Designing a nanobody against archaeal ribosomal protein uS10

The target is the small ribosomal subunit protein uS10 from Archaea: MKSYIKIRLEADNPEELQYVIDQIMQVAQAYNMKVVGPVPLPTKELKIVTRRTPCGDGSDTYETWRKRIRKRYITIYGDDKSIRNLLKIKVPPTVYIKIKMGQNKAK

The starting nanobody, numbered sequentially along its chain, is: QVQLVESGGGLVQTGDSLRLSCAASGRTDSLSLMGWFRQAPGKERELVAAIVILVGETYYADFAKGRFTISRDNAKNMLYLRMSSLKPEDTAVYYCAADEEVNLPRIYTDYAYWGQGTQVTVSS

The predicted pose of the binder on its target:
Amino acid sequence: MKSYIKIRLEADNPEELQYVIDQIMQVAQAYNMKVVGPVPLPTKELKIVTRRTPCGDGSDTYETWRKRIRKRYITIYGDDKSIRNLLKIKVPPTVYIKIKMGQNKAK
Amino acid sequence: QVQLVESGGGLVQTGDSLRLSCAASGRTDSLSLMGWFRQAPGKERELVAAIVILVGETYYADFAKGRFTISRDNAKNMLYLRMSSLKPEDTAVYYCAADEEVNLPRIYTDYAYWGQGTQVTVSS
């Protein structure tokens, strides 16, 4: 193995996140690339508390909106030609992908 | 950390060709992505072309397909943009840019490192 690709995935929709992960795994398997992960990273939770218009006696109604941003980290090892195929996956607009590439000189 | 210096701009005629160069220096081994952007007066900066360093995969804006070619000389840390069949609409400041990461599927304007730009003017 001469090269690696580190993939960080973030999404609030778990089904779309899994769809992208499944594509990555399928490409890695088809080209016999070694996969480490997916490793879940801490989920970022965004809370928005809104006060609804008061509607009479003692009815203080609050709406809590929670958005959970799920994060995954995947490292894949392979040659340059195999890794190129990972750049061609289809990514829904709700999934954020950041990729860092390099060559492993260890050992 | 990474310094980018463009050259090769100038005044040319419609239909001419021109090659822009970008010299990268500093910690270039951390880069994953390089590209060319342009900005015409009164317009937003837009991607022209990008190249993924490790694998050589290239991306082109629609207006650039068939006319412009991005390439890289890894030994010299040089990025090139060959522009052919130039039109007055291609008049802009052209910027070399680089980033340590690739965002998929979009290659967009928030690269980490930028050059100062080189002016390309295409007269009719």

All structures and binding effects described here come from computation, not from measurement.

We begin with Glu57→Tyr and Leu104→Thr. The binder's Glu57, in CDR2, forms a salt bridge with target Arg84 and rests against Leu87. Its Leu104, in CDR3, lies against target Leu87 and Ile99 and shares a backbone hydrogen bond with Ile97. Should these mutations raise or lower predicted binding? Lower it, most likely, and by a lot. The variant cannot be placed reliably on the target, and we keep the starting design. Losing the charge, shrinking a hydrophobic side chain, or both could be responsible.

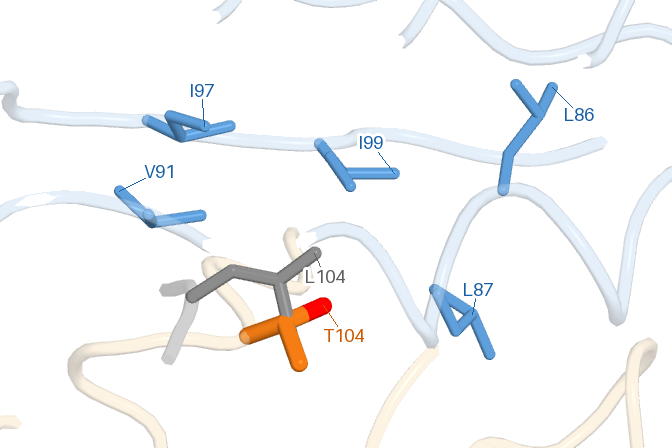
Leu104→Thr, overlaid on the earlier design's pose, with the old side chain gray, the new one orange, and target Leu86, Leu87, Val91, Ile97 and Ile99 blue. Each close-up shows one of several predicted models, with close polar atoms joined by dashes; the discussion ignores those that don't recur across predictions.

The binder's Tyr59, in CDR2, only grazes target Leu87. Is a Tyr59→Met variant a stronger or weaker binder than the starting design? Weaker, by prediction, with no dependable pose, so it is dropped. So faint an original contact does not explain the loss.

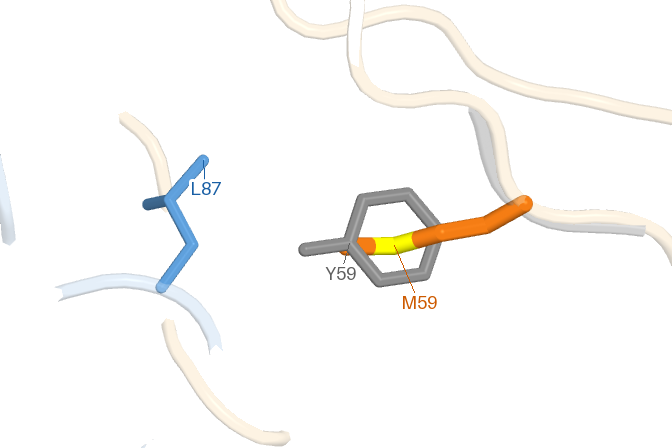
Tyr59→Met beside target Leu87.

Now take Val55→Asn with Tyr59→Asp. The binder's Val55 sits against Asp80, Ile83 and Arg84 on a target helix, its backbone hydrogen bonding to Arg84, while Tyr59 brushes that helix. How would binding shift? It would likely weaken sharply, and no clear pose emerges. Small polar side chains may cover the helix poorly, though we cannot divide the blame. Neither mutation is kept.

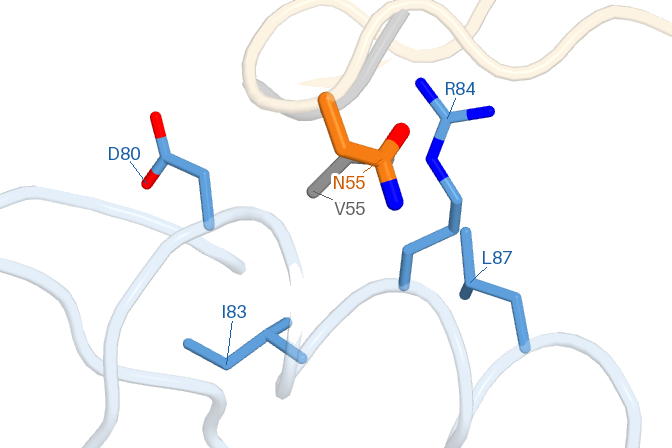
Val55→Asn, overlaid on the earlier design's pose, with target Asp80, Ile83, Arg84 and Leu87.

The next step is Val102→Ile, in CDR3, where the valine pairs backbone to backbone with Ile99 on a target strand. Which word fits the predicted binding, stronger or weaker? Stronger. Isoleucine keeps the hydrogen bond and adds contact with target Ile99 and Met101, so its extra carbon probably reaches hydrophobic surface along the strand. This becomes the best design so far.

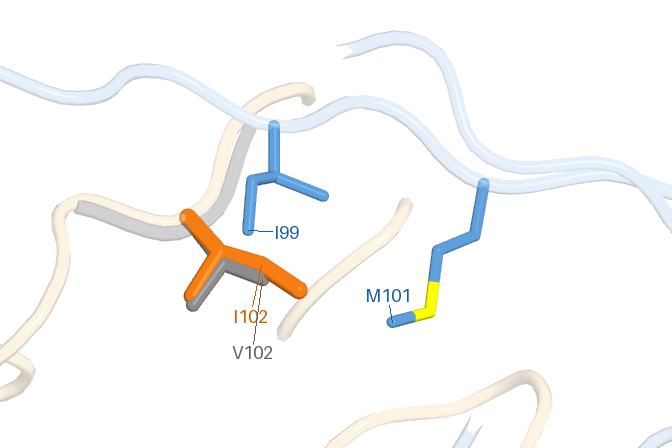
Val102→Ile with target Ile99 and Met101.

On that design, consider Glu100→Arg with Leu104→Ile. The binder's Glu100 now only skims target Ile99 and Lys100, while its Leu104 retains the original contacts. Does the pair hurt or help? It is predicted to hurt, and is set aside. Arg100 engages no more than the glutamate did. Ile104 still meets target Leu87 and Ile99 but loses the backbone bond to Ile97, and binder Leu54 picks up target Gly102. The lost bond may matter, as may a positive charge near target Lys100.

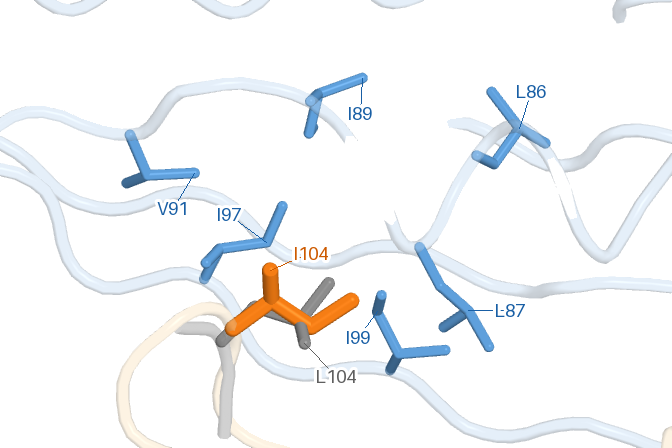
Leu104→Ile among target Leu86, Leu87, Ile89, Val91, Ile97 and Ile99.

What about Leu104→Ile alone, replacing the leucine that contacts target Leu87 and Ile99: would we expect it to raise or lower binding? Lower it, most likely, so leucine stays. The backbone bond to target Ile97 survives, but both hydrophobic contacts go. Binder Pro105 trades target Val91 for Tyr96, and binder Glu101 stops leaning on target Lys98. Isoleucine branches closer to the backbone than leucine does, which seems to fit poorly in the loop as it stands.

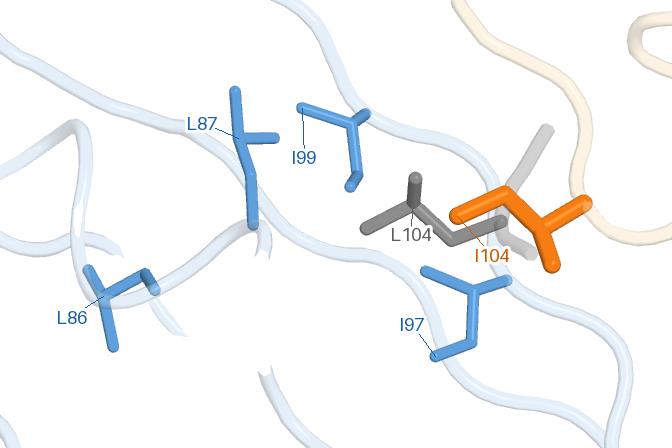
Leu104→Ile with target Leu86, Leu87, Ile97 and Ile99.

Suppose Leu104→Ile comes with Pro105→Asn. The leucine touches target Leu87 and Ile99, and the proline rests on target Val91. Is this variant stronger or weaker than the best design so far? Stronger, as modelled, and both mutations carry forward. Ile104 nestles against target Leu87, Ile89 and Ile99, while Asn105 hydrogen bonds to the backbone of Val91. Binder Asn103 gains a bond to the backbone of target Ile97 and binder Leu54 reaches target Gly102, although binder Ile102 loses its packing against target Ile99. Only Asn105 separates this variant from the previous one, so replacing the rigid proline plausibly lets the loop accommodate isoleucine.

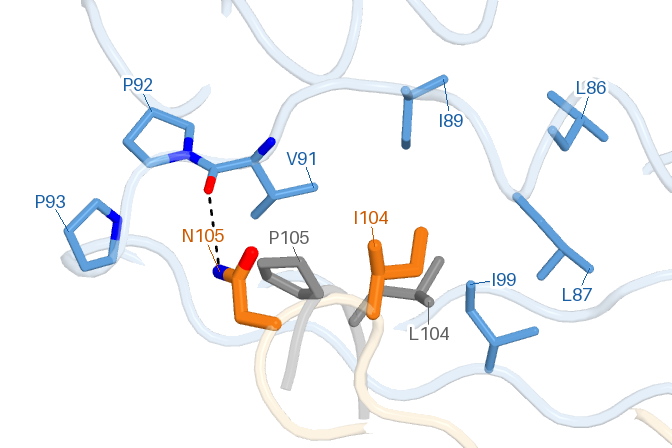
Leu104→Ile and Pro105→Asn with target Leu87, Ile89, Val91, Pro92 and Ile99.

Next comes Ile102→Trp, where the isoleucine holds a backbone bond to target Ile99. How would binding shift? It would probably stay about the same in the predictions, and isoleucine remains. Tryptophan keeps that bond and contacts target Leu87 and Ile99. Binder Ser30 gains a backbone bond to target Lys100, and binder Leu54 exchanges target Gly102 for Ser3 and Ile83. But the binder's Val52 and Ile104 both lose target Leu87, so the large ring may simply take over surface its neighbours already covered.

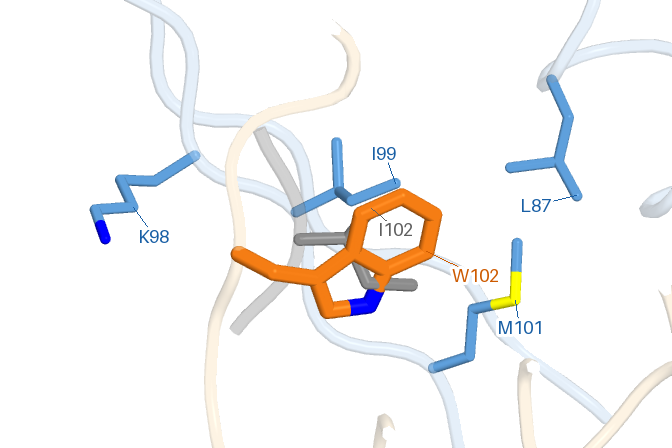
Ile102→Trp with target Leu87, Lys98, Ile99 and Met101.

Now pair Ser32→Asp with Leu54→Ser. The binder's Ser32, in CDR1, lightly touches target Ile99, Lys100 and Met101, and its Leu54 lies along target Met101, Gly102 and Gln103. Which is it, stronger or weaker? Much weaker, by prediction, and the pair is discarded. Asp32 settles against target Lys100, forming a salt bridge, and hydrogen bonds to the backbone of Met101. Ser54, however, scarcely reaches target Asp80 and Met101, and binder Val52 loses Met101. The lost hydrophobic cover probably outweighs the new polar contacts.

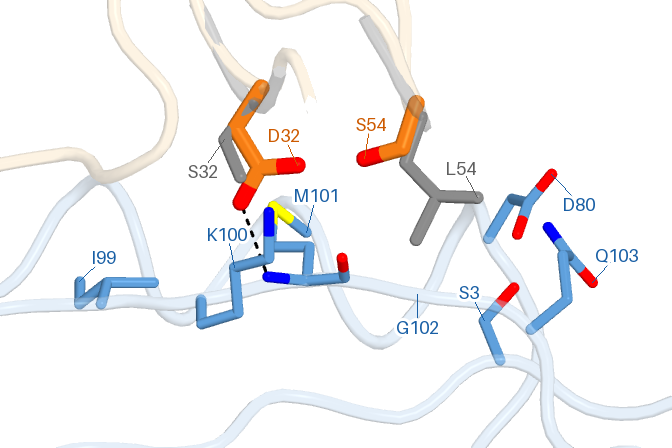
Leu54→Ser and Ser32→Asp with target Asp80, Lys100, Met101, Gly102 and Gln103.

Asn105→Met replaces the binder side chain that hydrogen bonds to the backbone of target Val91. Does that hurt or help? It hurts computed binding, so asparagine stays. Methionine leans on Val91 but cannot donate the bond, and binder Asn103 also loses its bond to target Ile97. Nonpolar contact here seems a poor exchange for those polar links.

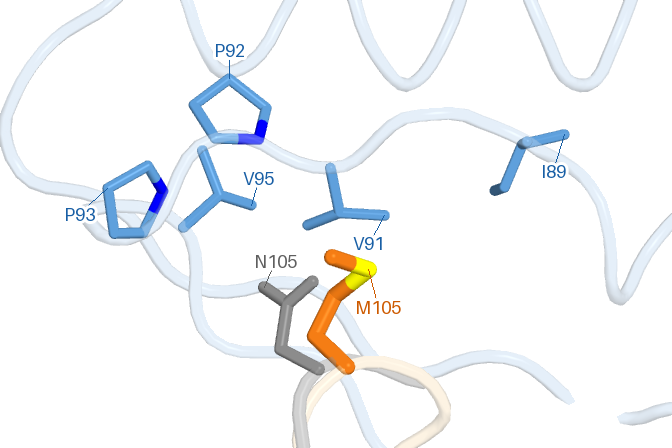
Asn105→Met with target Ile89, Val91, Pro92, Pro93 and Val95.

Consider Ile104→Ala, at the binder residue lodged among target Leu87, Ile89 and Ile99. Would binding be expected to rise or fall? Fall, most likely, and steeply. No trustworthy pose is found, and isoleucine is retained. A lone methyl group presumably cannot fill the hydrophobic space between the target's helix and strand.

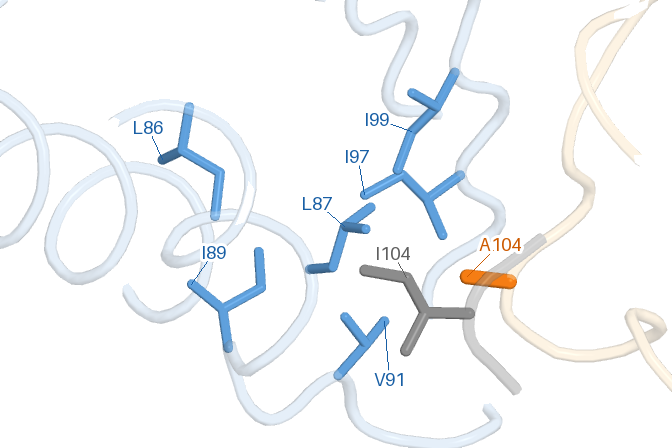
Ile104→Ala among target Leu86, Leu87, Ile89, Val91, Ile97 and Ile99.

This step combines Leu54→His with Ile102→Val. The leucine covers target Met101, Gly102 and Gln103, and the isoleucine bonds to the backbone of target Ile99. Is the variant a stronger or weaker binder? Neither: it is predicted to be about on par, and is not adopted. His54 keeps the leucine's contacts and adds a hydrogen bond to target Gln103, while Val102 keeps the backbone bond and touches target Ile99. The binder's Ser32 and Val55 gain contact with target Met101 and Ile83 respectively, and its Glu101 forms a salt bridge with target Lys98. Against that, binder Glu57 loses its bridge to target Arg84, and binder Ile104 loses target Ile99. The gains and losses appear to cancel.

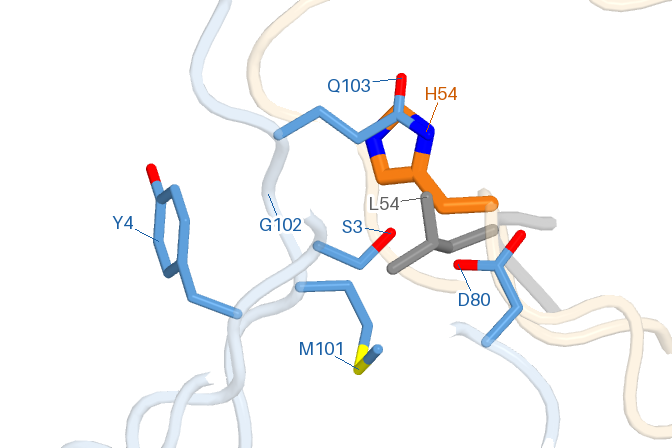
Leu54→His with target Ser3, Tyr4, Asp80, Met101, Gly102 and Gln103.

Let Ile102→Val come with Glu100→Pro instead. The binder's Glu100 hardly meets target Lys100, and its Ile102 pairs with target Ile99. How would binding shift? It would be expected to weaken, so both mutations are left behind. Pro100 only grazes target Ile99 and Lys100, Val102 keeps the backbone bond, and binder Asn105 even gains contact with target Val91 and a bond to the backbone of Pro92. These contacts do not account for the decline.

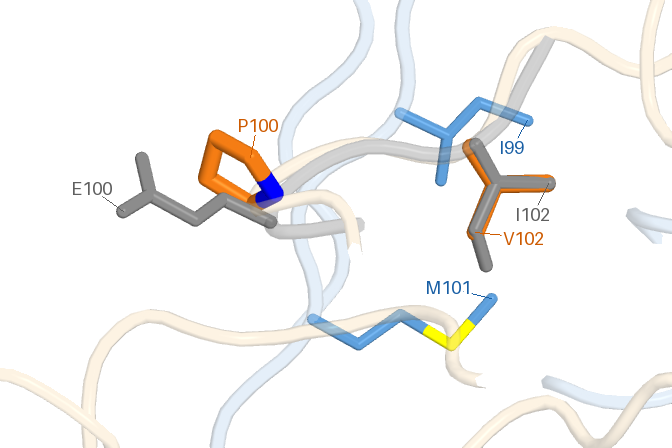
Ile102→Val and Glu100→Pro with target Ile99 and Met101.

Now take Ser32→Asp with Asn103→Asp. The serine skims target Ile99, Lys100 and Met101, while the asparagine rests on target Ile97 and bonds to its backbone. Which word applies, stronger or weaker? Stronger, by prediction, making this the best design so far. Asp32 lies against target Lys100 and Met101, with a salt bridge to the first and a hydrogen bond to the backbone of the second. Asp103 still touches target Ile97 but gives up its bond. The backbones of binder Ser30 and Glu100 now bond to target Lys100, and binder Ile102 regains packing against target Ile99. The network around the lysine is a plausible source of the gain, though neither mutation is tested alone.

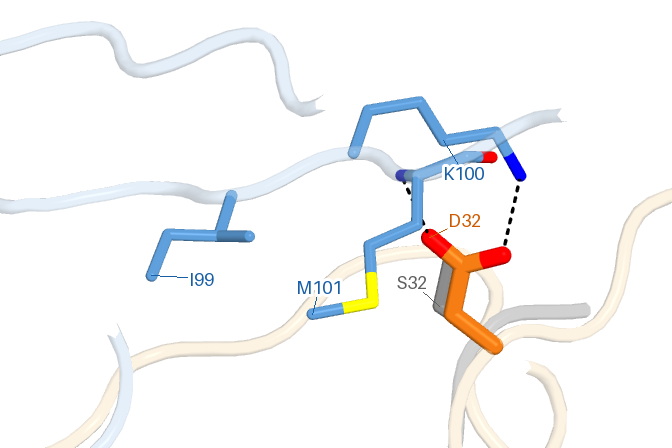
Ser32→Asp with target Ile99, Lys100 and Met101.

Next are Tyr59→Phe and Asn105→Tyr. The binder's Tyr59 brushes target Leu87, and its Asn105 bonds to the backbone of target Val91. Do they hurt or help? They are predicted to hurt badly, leave no convincing pose, and are dropped. A bulky ring at binder position 105 may be unable to reproduce asparagine's bond, but the hydroxyl removed at position 59 could also matter.

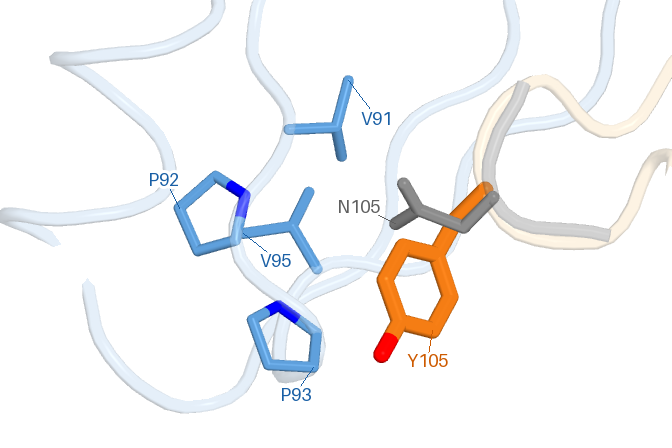
Asn105→Tyr with target Val91, Pro92, Pro93 and Val95.

Suppose Tyr59→Phe comes with Ser30→Trp. The tyrosine has its light contact with target Leu87, and the serine's backbone bonds to target Lys100. Should this raise or lower predicted binding? Lower it, most likely, so neither is kept. Trp30 preserves the bond and lies against Lys100, while Phe59 has no consistent contact with the target. Binder Glu57 gains a salt bridge to target Lys88, and binder Ile102 reaches target Leu87. The contacts offer little explanation, though every variant lacking Tyr59 fares worse.

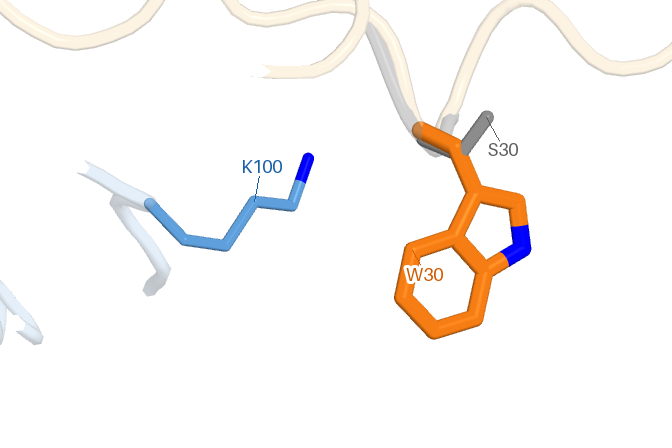
Ser30→Trp beside target Lys100.

The best design overall carries Ser32→Asp, Val102→Ile, Asn103→Asp, Leu104→Ile and Pro105→Asn. It is predicted to bind far better than the starting nanobody, with moderate confidence in its modelled interface. Its sequence is: QVQLVESGGGLVQTGDSLRLSCAASGRTDSLDLMGWFRQAPGKERELVAAIVILVGETYYADFAKGRFTISRDNAKNMLYLRMSSLKPEDTAVYYCAADEEIDINRIYTDYAYWGQGTQVTVSS

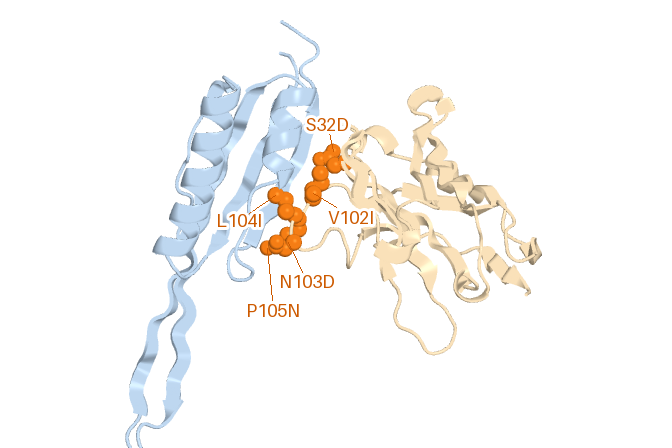
The whole final complex, with the target pale blue, the binder pale orange and the side chains that differ from the start as orange spheres.

So what does this target want? The predictions favor a CDR3 that pairs with the target's strand at Ile99 and fills the hydrophobic surface beside it. At binder position 102, isoleucine improves on valine, and tryptophan adds nothing further. Position 104 needs a substantial aliphatic side chain facing target Leu87 and Ile99, with isoleucine favored only alongside Asn105, which bonds to the backbone of target Val91.

In CDR2, the predictions favor keeping Val52 and Val55 against the target's helix, and a side chain as large as leucine or histidine at position 54 over target Met101. Around this core, the favored design meets the target's positive charges with acids: binder Asp32 with target Lys100, binder Glu57 with target Arg84, and binder Glu101 with target Arg8.

The predictions argue against alanine at binder position 104, methionine at 105, and replacing Tyr59, however marginal its contact looks. Serine at 54, asparagine at 55, tyrosine at 57 or 105, threonine at 104, tryptophan at 30, and arginine or proline at 100 also warrant caution, though each appears only in a pair of mutations.